# Meeting a Surface Tryptophan: A Minibinder on a CheW-like Domain

The most distinctive feature of this site is a tryptophan on a helix of the target, a broad aromatic surface with an arginine, an isoleucine and a glutamate close by. The target is a CheW-like domain-containing protein from Aquisphaera, and the binder is a minibinder of 75 residues. CheW-like domains are best known from bacterial chemotaxis signaling.

The structures and binding effects described here are plausible, but all of them are computed and none has been measured.

Target sequence: MPSDPTYCLFRCDTRPLAMAVEHVAEIAEVGPLVRMSRCPRQVAGLFVYHQHVLPVLSLDGHPRAPDAVALVARTEAGLWALGIDRGGTQIVAARPARHDPARGEDGLVTAGLIRREGADHALVDAEASWRSFRILIEGSFARPA

Starting binder sequence: MSAKKQAAILIVYVGKKLGNPDVDDEEAESLNLSKEELLEGISEAEKEAEKDRESFENKILLGALAQAKEAIESQ

Structure prediction before any mutation:
């Protein structure tokens, strides 16, 4: 029998979330971000990750704190980053209570729940969430001069 | 060096040269580029990214390069 799958638990603006570890490339400190002149409010800015320029998403639209961290997500369509709260990340083995993918008003798609230590962590669908955010971002960054 | 890496380095370098506190440019500082060299590098990176405009990363790179060019030209 295979062991339970492994998830990274984290928080985004105090909201408890989870993501399958195979979709987590790294949890990295982000410094000050390069602010774009025209962005969806969900884009906090851009940062350099191993010589790539990635958007950092902030679900509440607030500027990043000086000591902010980001979860770098790996999907078939590439890398993206989500601003997360500092501290409190954990790696756990769990069997989530799954549901059909549901898109929130912030664009984040979740597909389950992992209960841990008094909190229900919504399981982020990294692939579906990135598809949702790409549409918003493509309209903002790809405009010709 | 790949077009994506070159563009990323130039964007960070431009931010540092213009005194933008919001960028980390450790690697970019080794380039020591003049304004003219930065504009030329941006133009070359744009040409490379335009070879595959359907790539999502290249769309983002083109947007960022346009902002960097504007910053250099306007100070």
């Amino acid at each position: 029998m295979p062991s339970d799958p492994t998830y990274c638990l984290f928080r985004c603006d105090t909201r408890p979330l989870a993501m399958a570890v195979e979709h987590v490339a790294e949890i990295a400190e982000v410094g000050p971000l390069v602010r774009m002149s025209r962005c969806p409010r969900q884009v906090a800015g851009l940062f350099v990750y191993h010589q790539h320029v990635l958007p950092v998403l902030s679900l509440d639209g607030h500027p990043r704190a000086p000591d902010a961290v980001a979860l770098v997500a790996r999907t078939e369509a590439g890398l993206w980053a989500l601003g997360i709260d500092r501290g409190g990340t954990q790696i756990v083995a769990a069997r989530p209570a799954r549901h059909d993918p549901a898109r929130g008003e912030d664009g984040l798609v979740t597909a389950g729940l992992i209960r841990r230590e008094g909190a229900d962590h919504a399981l982020v669908d990294a692939e579906a969430s990135w598809r949702s955010f790409r549409i918003l971002i493509e309209g903002s960054f790809a405009r010709p001069a | 060096m790949s077009a994506k890496k070159q563009a990323a380095i130039l964007i960070v370098y431009v931010g540092k040269k213009l005194g933008n506190p919001d960028v980390d440019d450790e690697e970019a500082e080794s380039l020591n580029l003049s304004k003219e060299e930065l504009l030329e590098g941006i133009s070359e990176a744009e040409k490379e990214a335009e070879k595959d405009r359907e790539s999502f990363e290249n769309k983002i790179l083109l947007g960022a390069l346009a902002q960097a060019k504007e910053a250099i030209e306007s100070q």

That tryptophan is the target's Trp130. In the starting model, the binder's helix 4 does most of the work. Its Phe56 covers the target's Trp130, Arg134, Ile137 and Glu138, while Lys59 forms a salt bridge with Glu138. Further along, Glu57 hydrogen-bonds to His52, Ile60 rests on Pro55 and Phe141, Leu61 meets Val53, and Ala64 and Gln67 reach Met36. Each round below tests changes on the best design so far.

## Phe56 and the target's Trp130 helix

Suppose the best design so far, still the starting one, takes on p.Asp22Trp and p.Phe56Tyr. Which direction would binding move? Probably nowhere; the prediction stays flat. Asp22 lies in a loop with no steady target contact, and Trp22 finds none either. On helix 4, Tyr56 keeps Trp130, Arg134 and Glu138 but loses Ile137, and the binder's Lys59 loses its salt bridge with Glu138. Tyrosine is still large and aromatic, which may be why most of the packing survives. Neither change is carried forward.

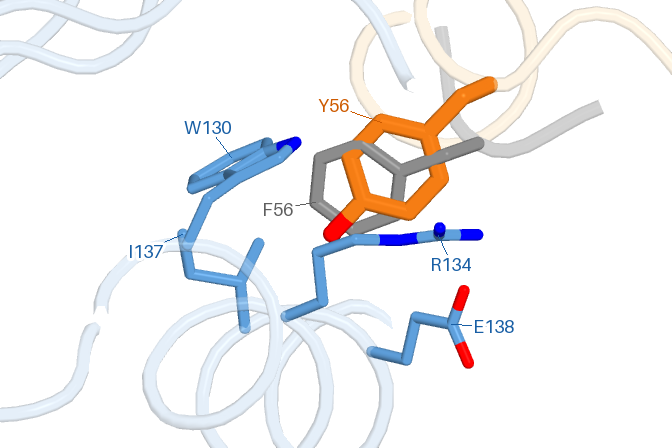
p.Phe56Tyr beside the target's Trp130, Arg134, Ile137 and Glu138, with the old side chain in gray, the new one in orange and the target's residues in blue. Only one of the repeated predictions is pictured each time, with dashes for its possible hydrogen bonds; the text goes by what most predictions agree on, which may be fewer bonds.

Could you tell me whether p.Phe56Pro with p.Gln67Glu weakens or strengthens the binder's grip on the target? It weakens it, according to the prediction. Both positions are on helix 4. Phe56 covers the Trp130 patch, while Gln67 packs against Met36 and its side chain hydrogen-bonds to the backbone of Ser37. With both changed, the model no longer places either residue reliably. Proline brings no aromatic ring to the tryptophan, a likely part of the loss, though the two changes can't be separated. The starting design stays in place.

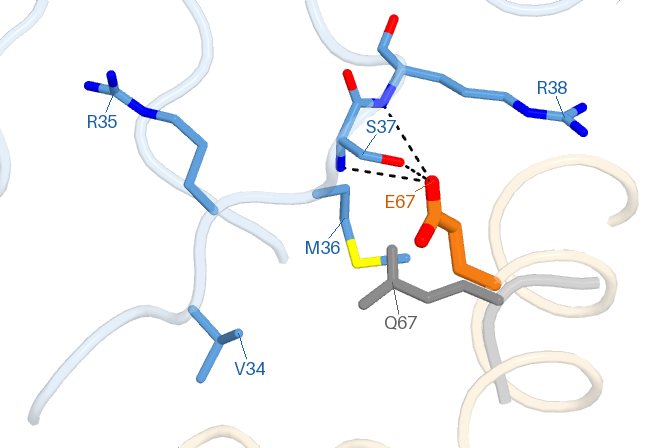
p.Gln67Glu near the target's Val34, Arg35, Met36, Ser37 and Arg38.

True or false: with p.Pro21Tyr and p.Val23Leu, the binder no longer binds the target as well as the best design so far. False; it is predicted to bind just as well. Both residues sit in the loop after helix 1, and neither touches the target steadily before or after. The whole pose shifts, though. Met1 now packs on Pro32, and Tyr13 packs on Gln51 and hydrogen-bonds to its backbone, while Leu61 lets go of Val53. These gains and losses may roughly cancel. The starting design is kept.

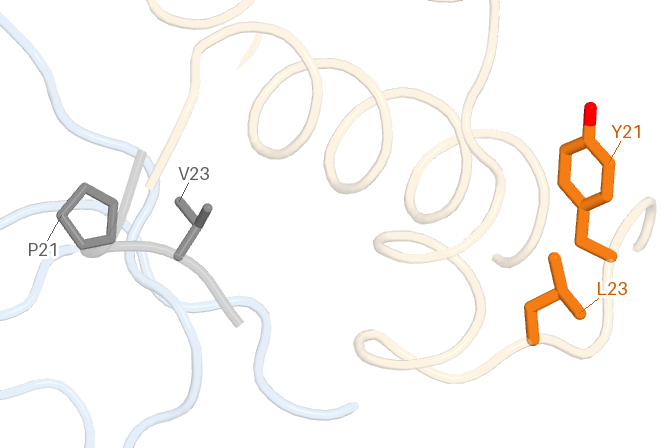
p.Pro21Tyr and p.Val23Leu, with the old binder laid onto the new pose; no target residue is close enough to be drawn.

In a hypothetical where the best design so far acquires p.Phe56Leu and p.Gln67Thr, which direction would binding move? Downward, most likely, by the model's reckoning. Phe56 gives up its place over Trp130, Arg134, Ile137 and Glu138, and Gln67 its contacts with Met36 and Ser37, without a dependable new position for either replacement. Leucine is greasy but not aromatic, and threonine is shorter than glutamine, so both may offer less here. Which one costs more is unknown, and neither is kept.

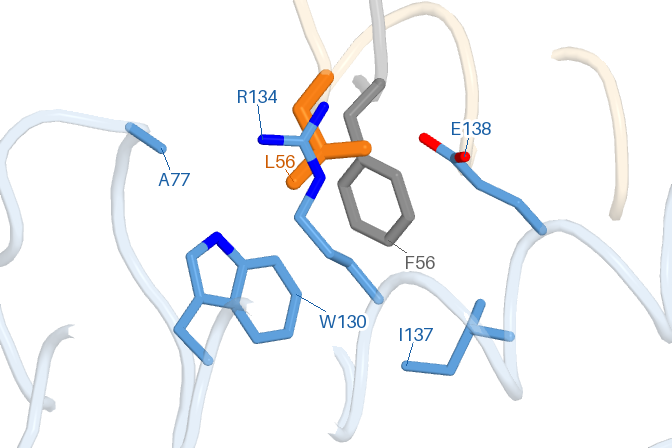
p.Phe56Leu near the target's Ala77, Trp130, Arg134, Ile137 and Glu138.

## Helix 4 between Phe141 and Ser37

Do p.Ala8Met, p.Ile60Leu and p.Gly63His together weaken or strengthen the grip of this binder on the target? They strengthen it, the prediction says. Position 8, on helix 1, makes no steady contact before or after. On helix 4, Leu60 keeps Pro55 and Phe141 and adds Leu46. Gly63 only grazes Met36 and Phe141, whereas His63 packs on both and its side chain hydrogen-bonds to the backbone of Ser37. Glycine has no side chain to offer, so histidine plausibly helps, but the three arrived together. All three are carried forward.

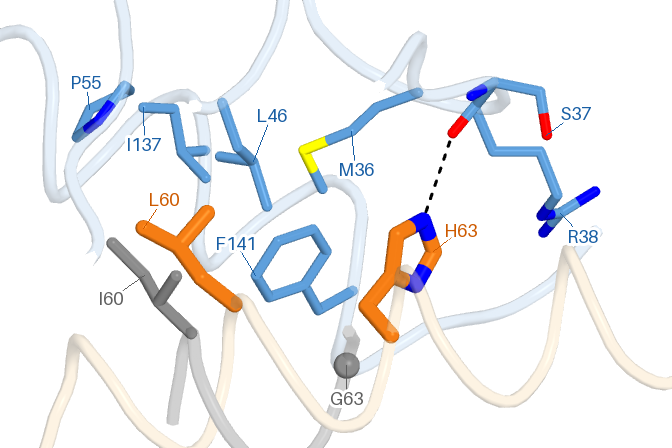
p.Ile60Leu and p.Gly63His near the target's Met36, Ser37, Arg38, Leu46, Pro55, Ile137 and Phe141.

True or false: with p.Met1Pro and p.His63Phe, the binder no longer binds as well as the best design so far. False; the predicted binding is about equal. Residue 1, in the leading loop, touches nothing steadily either way. Phe63 spreads over Met36, Arg38, Cys39, Ser140 and Phe141 but loses the hydrogen bond to Ser37. Elsewhere, Phe56 gains Phe141, Gln67 packs on Arg38, and Glu70 forms a salt bridge with Arg38. Lys59 loses its salt bridge with Glu138, and Gln67 its hydrogen bond to the backbone of Arg35. Phenylalanine seems to trade polar contacts for greasy ones. Histidine stays at 63, and Met1 stays too.

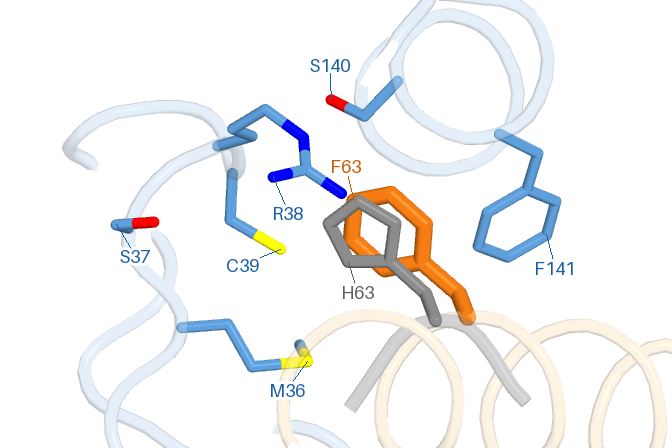
p.His63Phe near the target's Met36, Arg38, Cys39, Ser140 and Phe141.

Imagine the best design so far with p.Phe56Asp and p.Glu57Trp. Where would binding go? Downward, and by a large margin, in the prediction. These neighbors on helix 4 do different jobs: Phe56 covers the Trp130 patch, while Glu57 packs on His52 and Val53 and its side chain hydrogen-bonds to the backbone of Val53. Neither replacement gets a trustworthy placement. Aspartate is small and charged, a poor substitute for a greasy ring, though Trp57 may share the blame. Both changes are dropped.

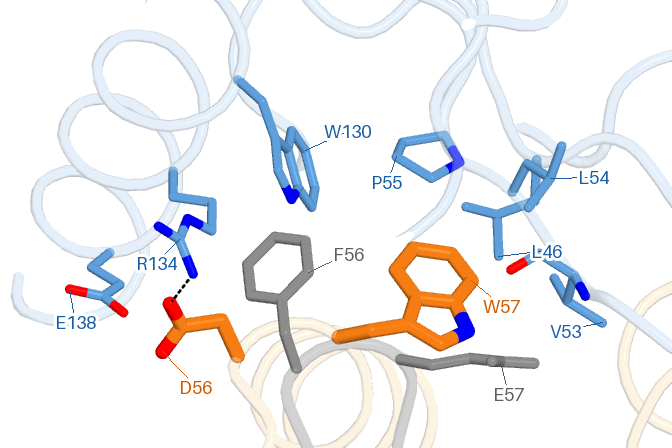
p.Phe56Asp and p.Glu57Trp near the target's Leu46, Val53, Leu54, Pro55, Trp130, Arg134 and Glu138.

## Helix 1 facing the target's strands

Would p.Leu10Met and p.Phe56Val weaken or strengthen the binder's hold on the target? Weaken it, as modelled. On helix 1, Leu10 has no steady target contact, while Met10 reaches Val34. On helix 4, Val56 still touches Trp130, Arg134 and Glu138 but loses Ile137. Valine is smaller than phenylalanine and lacks its ring, so it probably covers the patch less fully, and Met10's new contact doesn't make up the difference. The best design so far is unchanged.

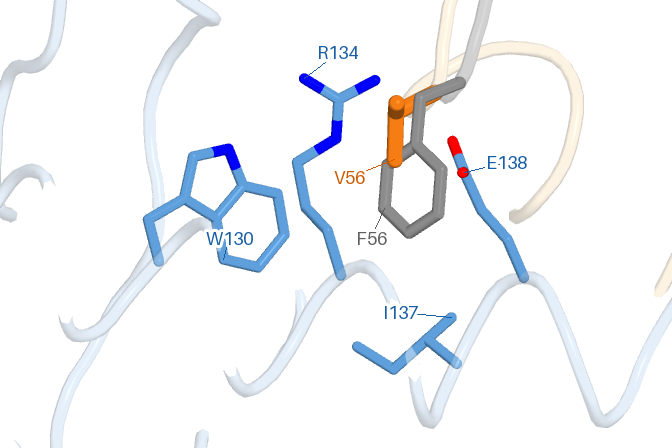
p.Phe56Val near the target's Trp130, Arg134, Ile137 and Glu138.

True or false: with p.Leu10Met, p.Leu18Phe and p.Phe56His, the binder no longer binds the target as well as the best design so far. True; it is predicted to bind less well. Yet His56 still packs on Trp130, Arg134, Ile137 and Glu138, and even adds a hydrogen bond to Glu138. Positions 10 and 18, both on helix 1, make no steady contact before or after. The contacts don't explain this result, and the changes can't be told apart. None is kept.

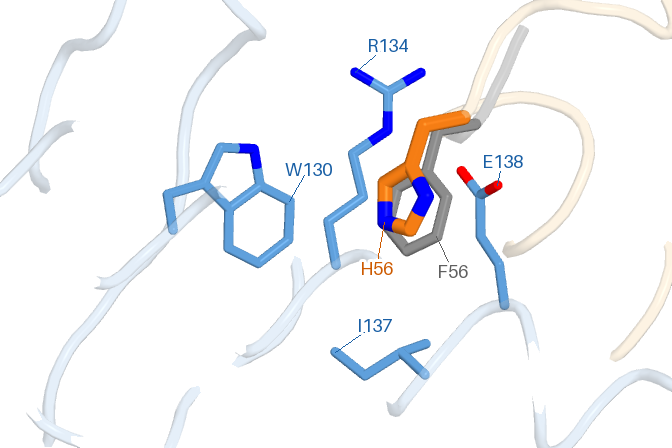
p.Phe56His near the target's Trp130, Arg134, Ile137 and Glu138.

If the best design so far gained p.Gln6Ala, p.Ile9Phe and p.Phe56Tyr, which direction would binding move? Downward, most likely, on the computed evidence. Gln6 and Ile9 sit on helix 1 without steady target contact, and Phe56 holds its usual patch. After the changes, none of the three residues is placed with confidence. Tyr56 held level earlier, in other company, so the helix 1 changes may matter here, but nothing isolates them. All three are set aside.

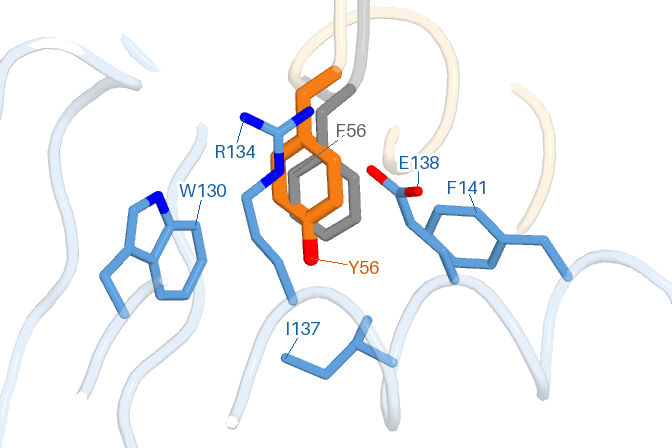
p.Phe56Tyr near the target's Trp130, Arg134, Ile137, Glu138 and Phe141.

Could you say whether p.Gly19Ala and p.Leu61Tyr weaken or strengthen the grip on the target? Neither; the predicted grip is essentially unchanged. Gly19 lies in the loop after helix 1 and Leu61 on helix 4, and in this comparison neither position has a steady target contact, old or new. The pose shifts all the same: Met1 packs on Pro32, Val14 on Val53 and Ala64 on Met36. Why these extra contacts bring no predicted gain isn't clear. Gly19 and Leu61 remain.

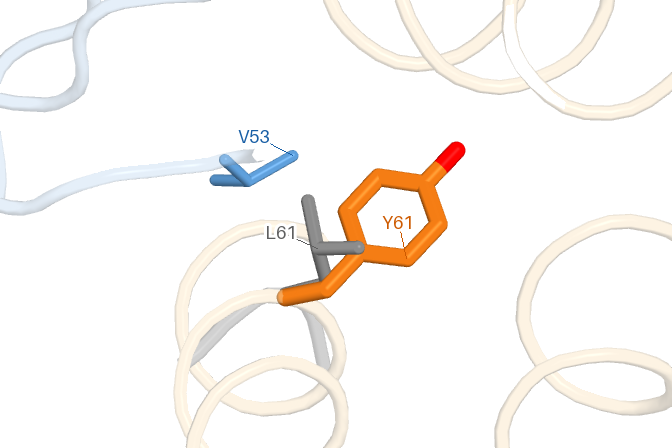
p.Leu61Tyr near the target's Val53.

True or false: with p.Tyr13Leu and p.Phe56Pro, the binder no longer binds as well as the best design so far. True; the prediction has it binding less well. Tyr13, on helix 1, has no steady contact, whereas Leu13 packs on Val48 and Val53 in the target's strands. At the other end of the interface, Pro56 holds only Arg134 of the four residues Phe56 covered. Losing the aromatic ring there probably outweighs the greasy gain at 13. Neither change is adopted.

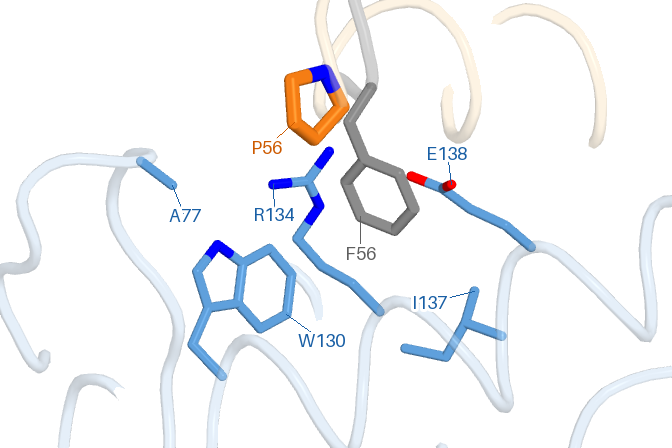
p.Phe56Pro near the target's Ala77, Trp130, Arg134, Ile137 and Glu138.

Say the best design so far acquires p.Ile9Thr and p.Lys17Gln. Which way would binding move? Probably nowhere; it is expected to stay flat. Both residues are on helix 1, and neither touches the target steadily before or after. With no direct contact at stake, swapping a greasy residue for a polar one, and a charged one for a neutral one, plausibly matters little to the interface. Ile9 and Lys17 stay.

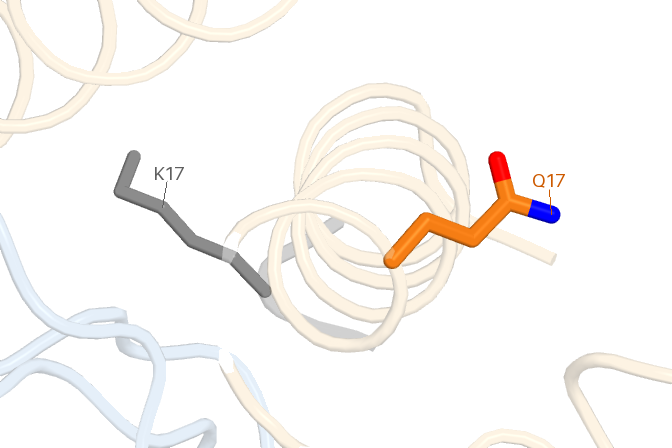
p.Lys17Gln, with the old binder laid onto the new pose; no target residue is close enough to be drawn.

## The target's loop from Pro32 to Ser37

Do p.Ile11Leu and p.Asn20Asp weaken or strengthen this binder's grip on the target? They strengthen it, and the predicted gain is large. Ile11, on helix 1, and Asn20, in the loop after it, have no steady contacts. Leu11 packs on Val34, and Asp20 forms a salt bridge with Arg35. Nearby on helix 1, Met8 now packs on Phe47 and Val12 on Pro32. Aspartate's negative charge suits the positive arginine, a likely contributor, though the pair can't be split. Both changes are carried forward.

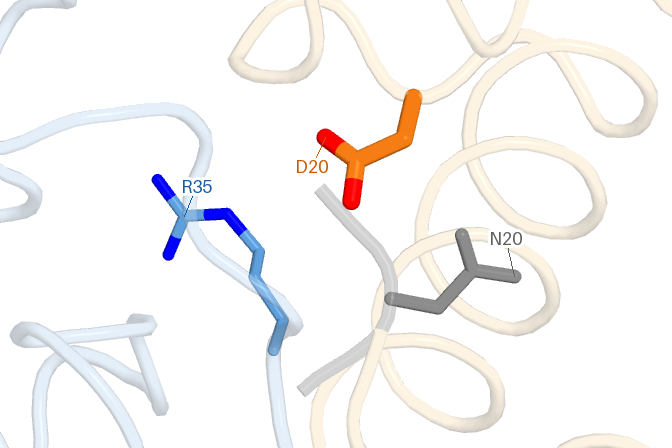
p.Asn20Asp near the target's Arg35, with the old binder laid onto the new pose.

True or false: with p.Leu11Val and p.Leu61Ile, the binder no longer binds the target as well as the best design so far. True; it is predicted to bind far less well. Surprisingly, both residues keep their partners: Val11 still packs on Val34 from helix 1, and Ile61 on Val53 from helix 4. What disappears is nearby, where Met8 loses Phe47 and Val12 loses Pro32. Those losses may contribute, but they hardly account for so large a drop. Both leucines stay.

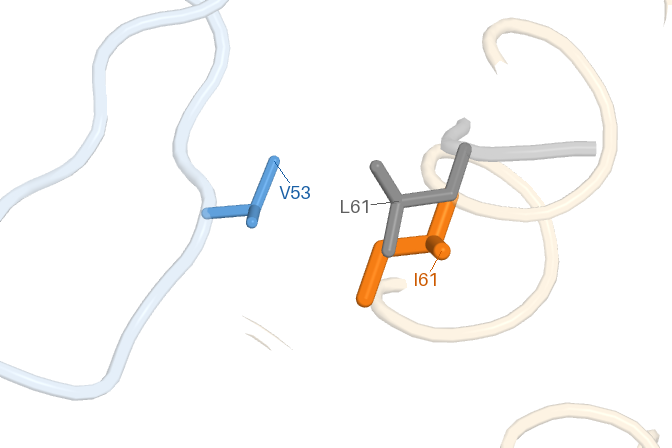
p.Leu61Ile near the target's Val53.

Picture the best design so far with p.Asp24Ile and p.Phe56Gly. In which direction would binding move? Downward, and far, in the model's estimate. Asp24, in the loop after helix 1, only brushes Pro32, while Phe56 covers the whole Trp130 patch. Neither new residue is placed reliably. Glycine has no side chain to lay against the tryptophan, which probably matters, although Ile24 came along with it. Asp24 and Phe56 remain.

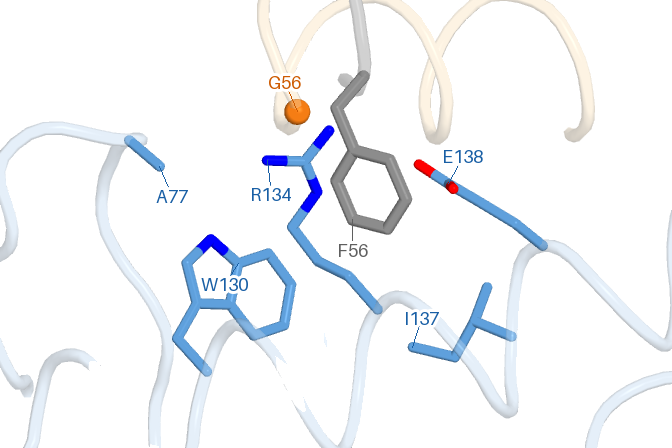
p.Phe56Gly near the target's Ala77, Trp130, Arg134, Ile137 and Glu138.

Might p.Asp24Trp and p.Ala64Trp weaken or strengthen the binder's grip on the target? They weaken it, and the predicted loss is large. Trp24 still only skims Pro32. On helix 4, Ala64 lightly touches Val34, Met36 and Leu46, and Trp64 packs firmly on all three. But the pose shifts: Met8 loses Val34 and Phe47, and His63 hydrogen-bonds to the backbone of Arg38 instead of Ser37. Gln67 also packs on Arg38 and hydrogen-bonds to its backbone. Tryptophan's bulk may push other contacts out of place. Neither change is kept.

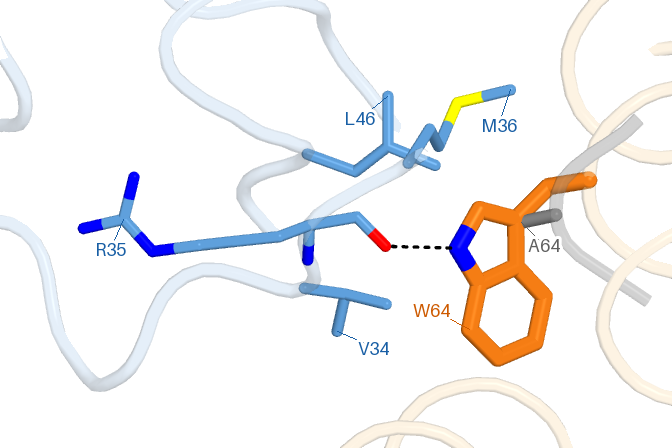
p.Ala64Trp near the target's Val34, Arg35, Met36 and Leu46.

True or false: with p.Asp22Tyr and p.Ser55Asp, the binder no longer binds as well as the best design so far. False; it is predicted to bind better. Asp22, in the loop after helix 1, forms a salt bridge with Arg35. Tyr22 gives that up and packs on Arg35, Pro63, Arg64 and Ala65. Position 55, in the loop before helix 4, has no steady contact either way, while Ala64 gains packing on Met36. Tyrosine's larger surface may suit this patch, with Asp20 still there to pair with Arg35. Both changes are carried forward.

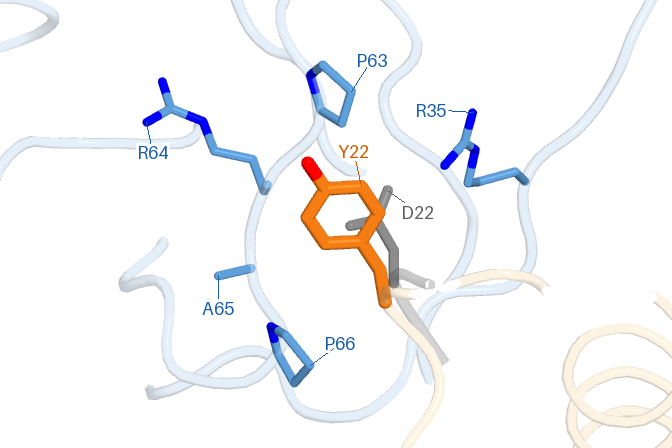
p.Asp22Tyr near the target's Arg35, Pro63, Arg64, Ala65 and Pro66.

This last design is the best overall, and its predicted binding is far better than the starting binder's.

Final binder sequence: MSAKKQAMILLVYVGKKLGDPYVDDEEAESLNLSKEELLEGISEAEKEAEKDREDFENKLLLHALAQAKEAIESQ

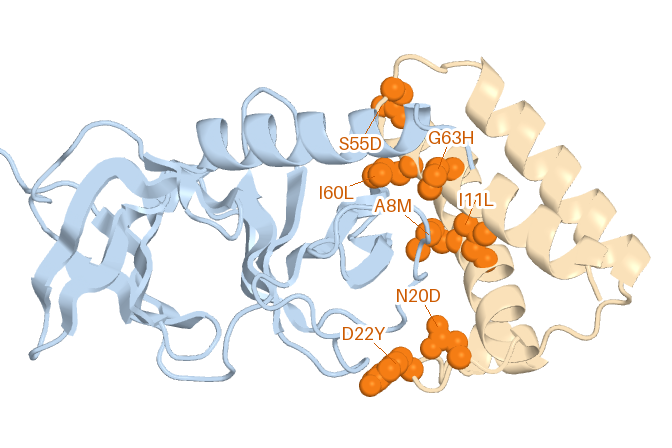
The whole final complex, with the target in pale blue, the binder in pale orange and the side chains that differ from the start as orange spheres.

## What this target wants from a binder

The predictions favor an aromatic side chain at binder position 56, set against the target's Trp130, Arg134, Ile137 and Glu138. Phenylalanine is never bettered there. Tyrosine held level once and fell behind once, while proline, leucine, valine, histidine, aspartate and glycine all came with losses. Every one of those tests included another change, so the pattern is suggestive, not proven.

Further along helix 4, the predictions favor leucine at 60, against Leu46, Pro55 and Phe141, and histidine at 63, against Met36, Phe141 and the backbone of Ser37. Phenylalanine at 63 looked about as good. Glu57, Lys59 and Gln67 supply polar contacts worth keeping, with His52 and Val53, Glu138, and Arg35 and Ser37 respectively. Position 64 seems to want something small, since the one tryptophan tried there came with a large loss.

From helix 1, the favored contacts are greasy: Met8 against Val34 and the strand residues, Leu11 on Val34 and Val12 on Pro32. In the loop that follows, an acid at 20 suits Arg35, and tyrosine at 22 covers Arg35, Pro63, Arg64 and Ala65. Tryptophan at 22 found no contact in the starting design, so the benefit may depend on the surrounding pose.

What to avoid, on these predictions, is stripping the aromatic ring from 56, crowding 64, or assuming that a swap between similar greasy residues is harmless. Changing Leu11 and Leu61 together kept both direct contacts and still came with a large predicted loss.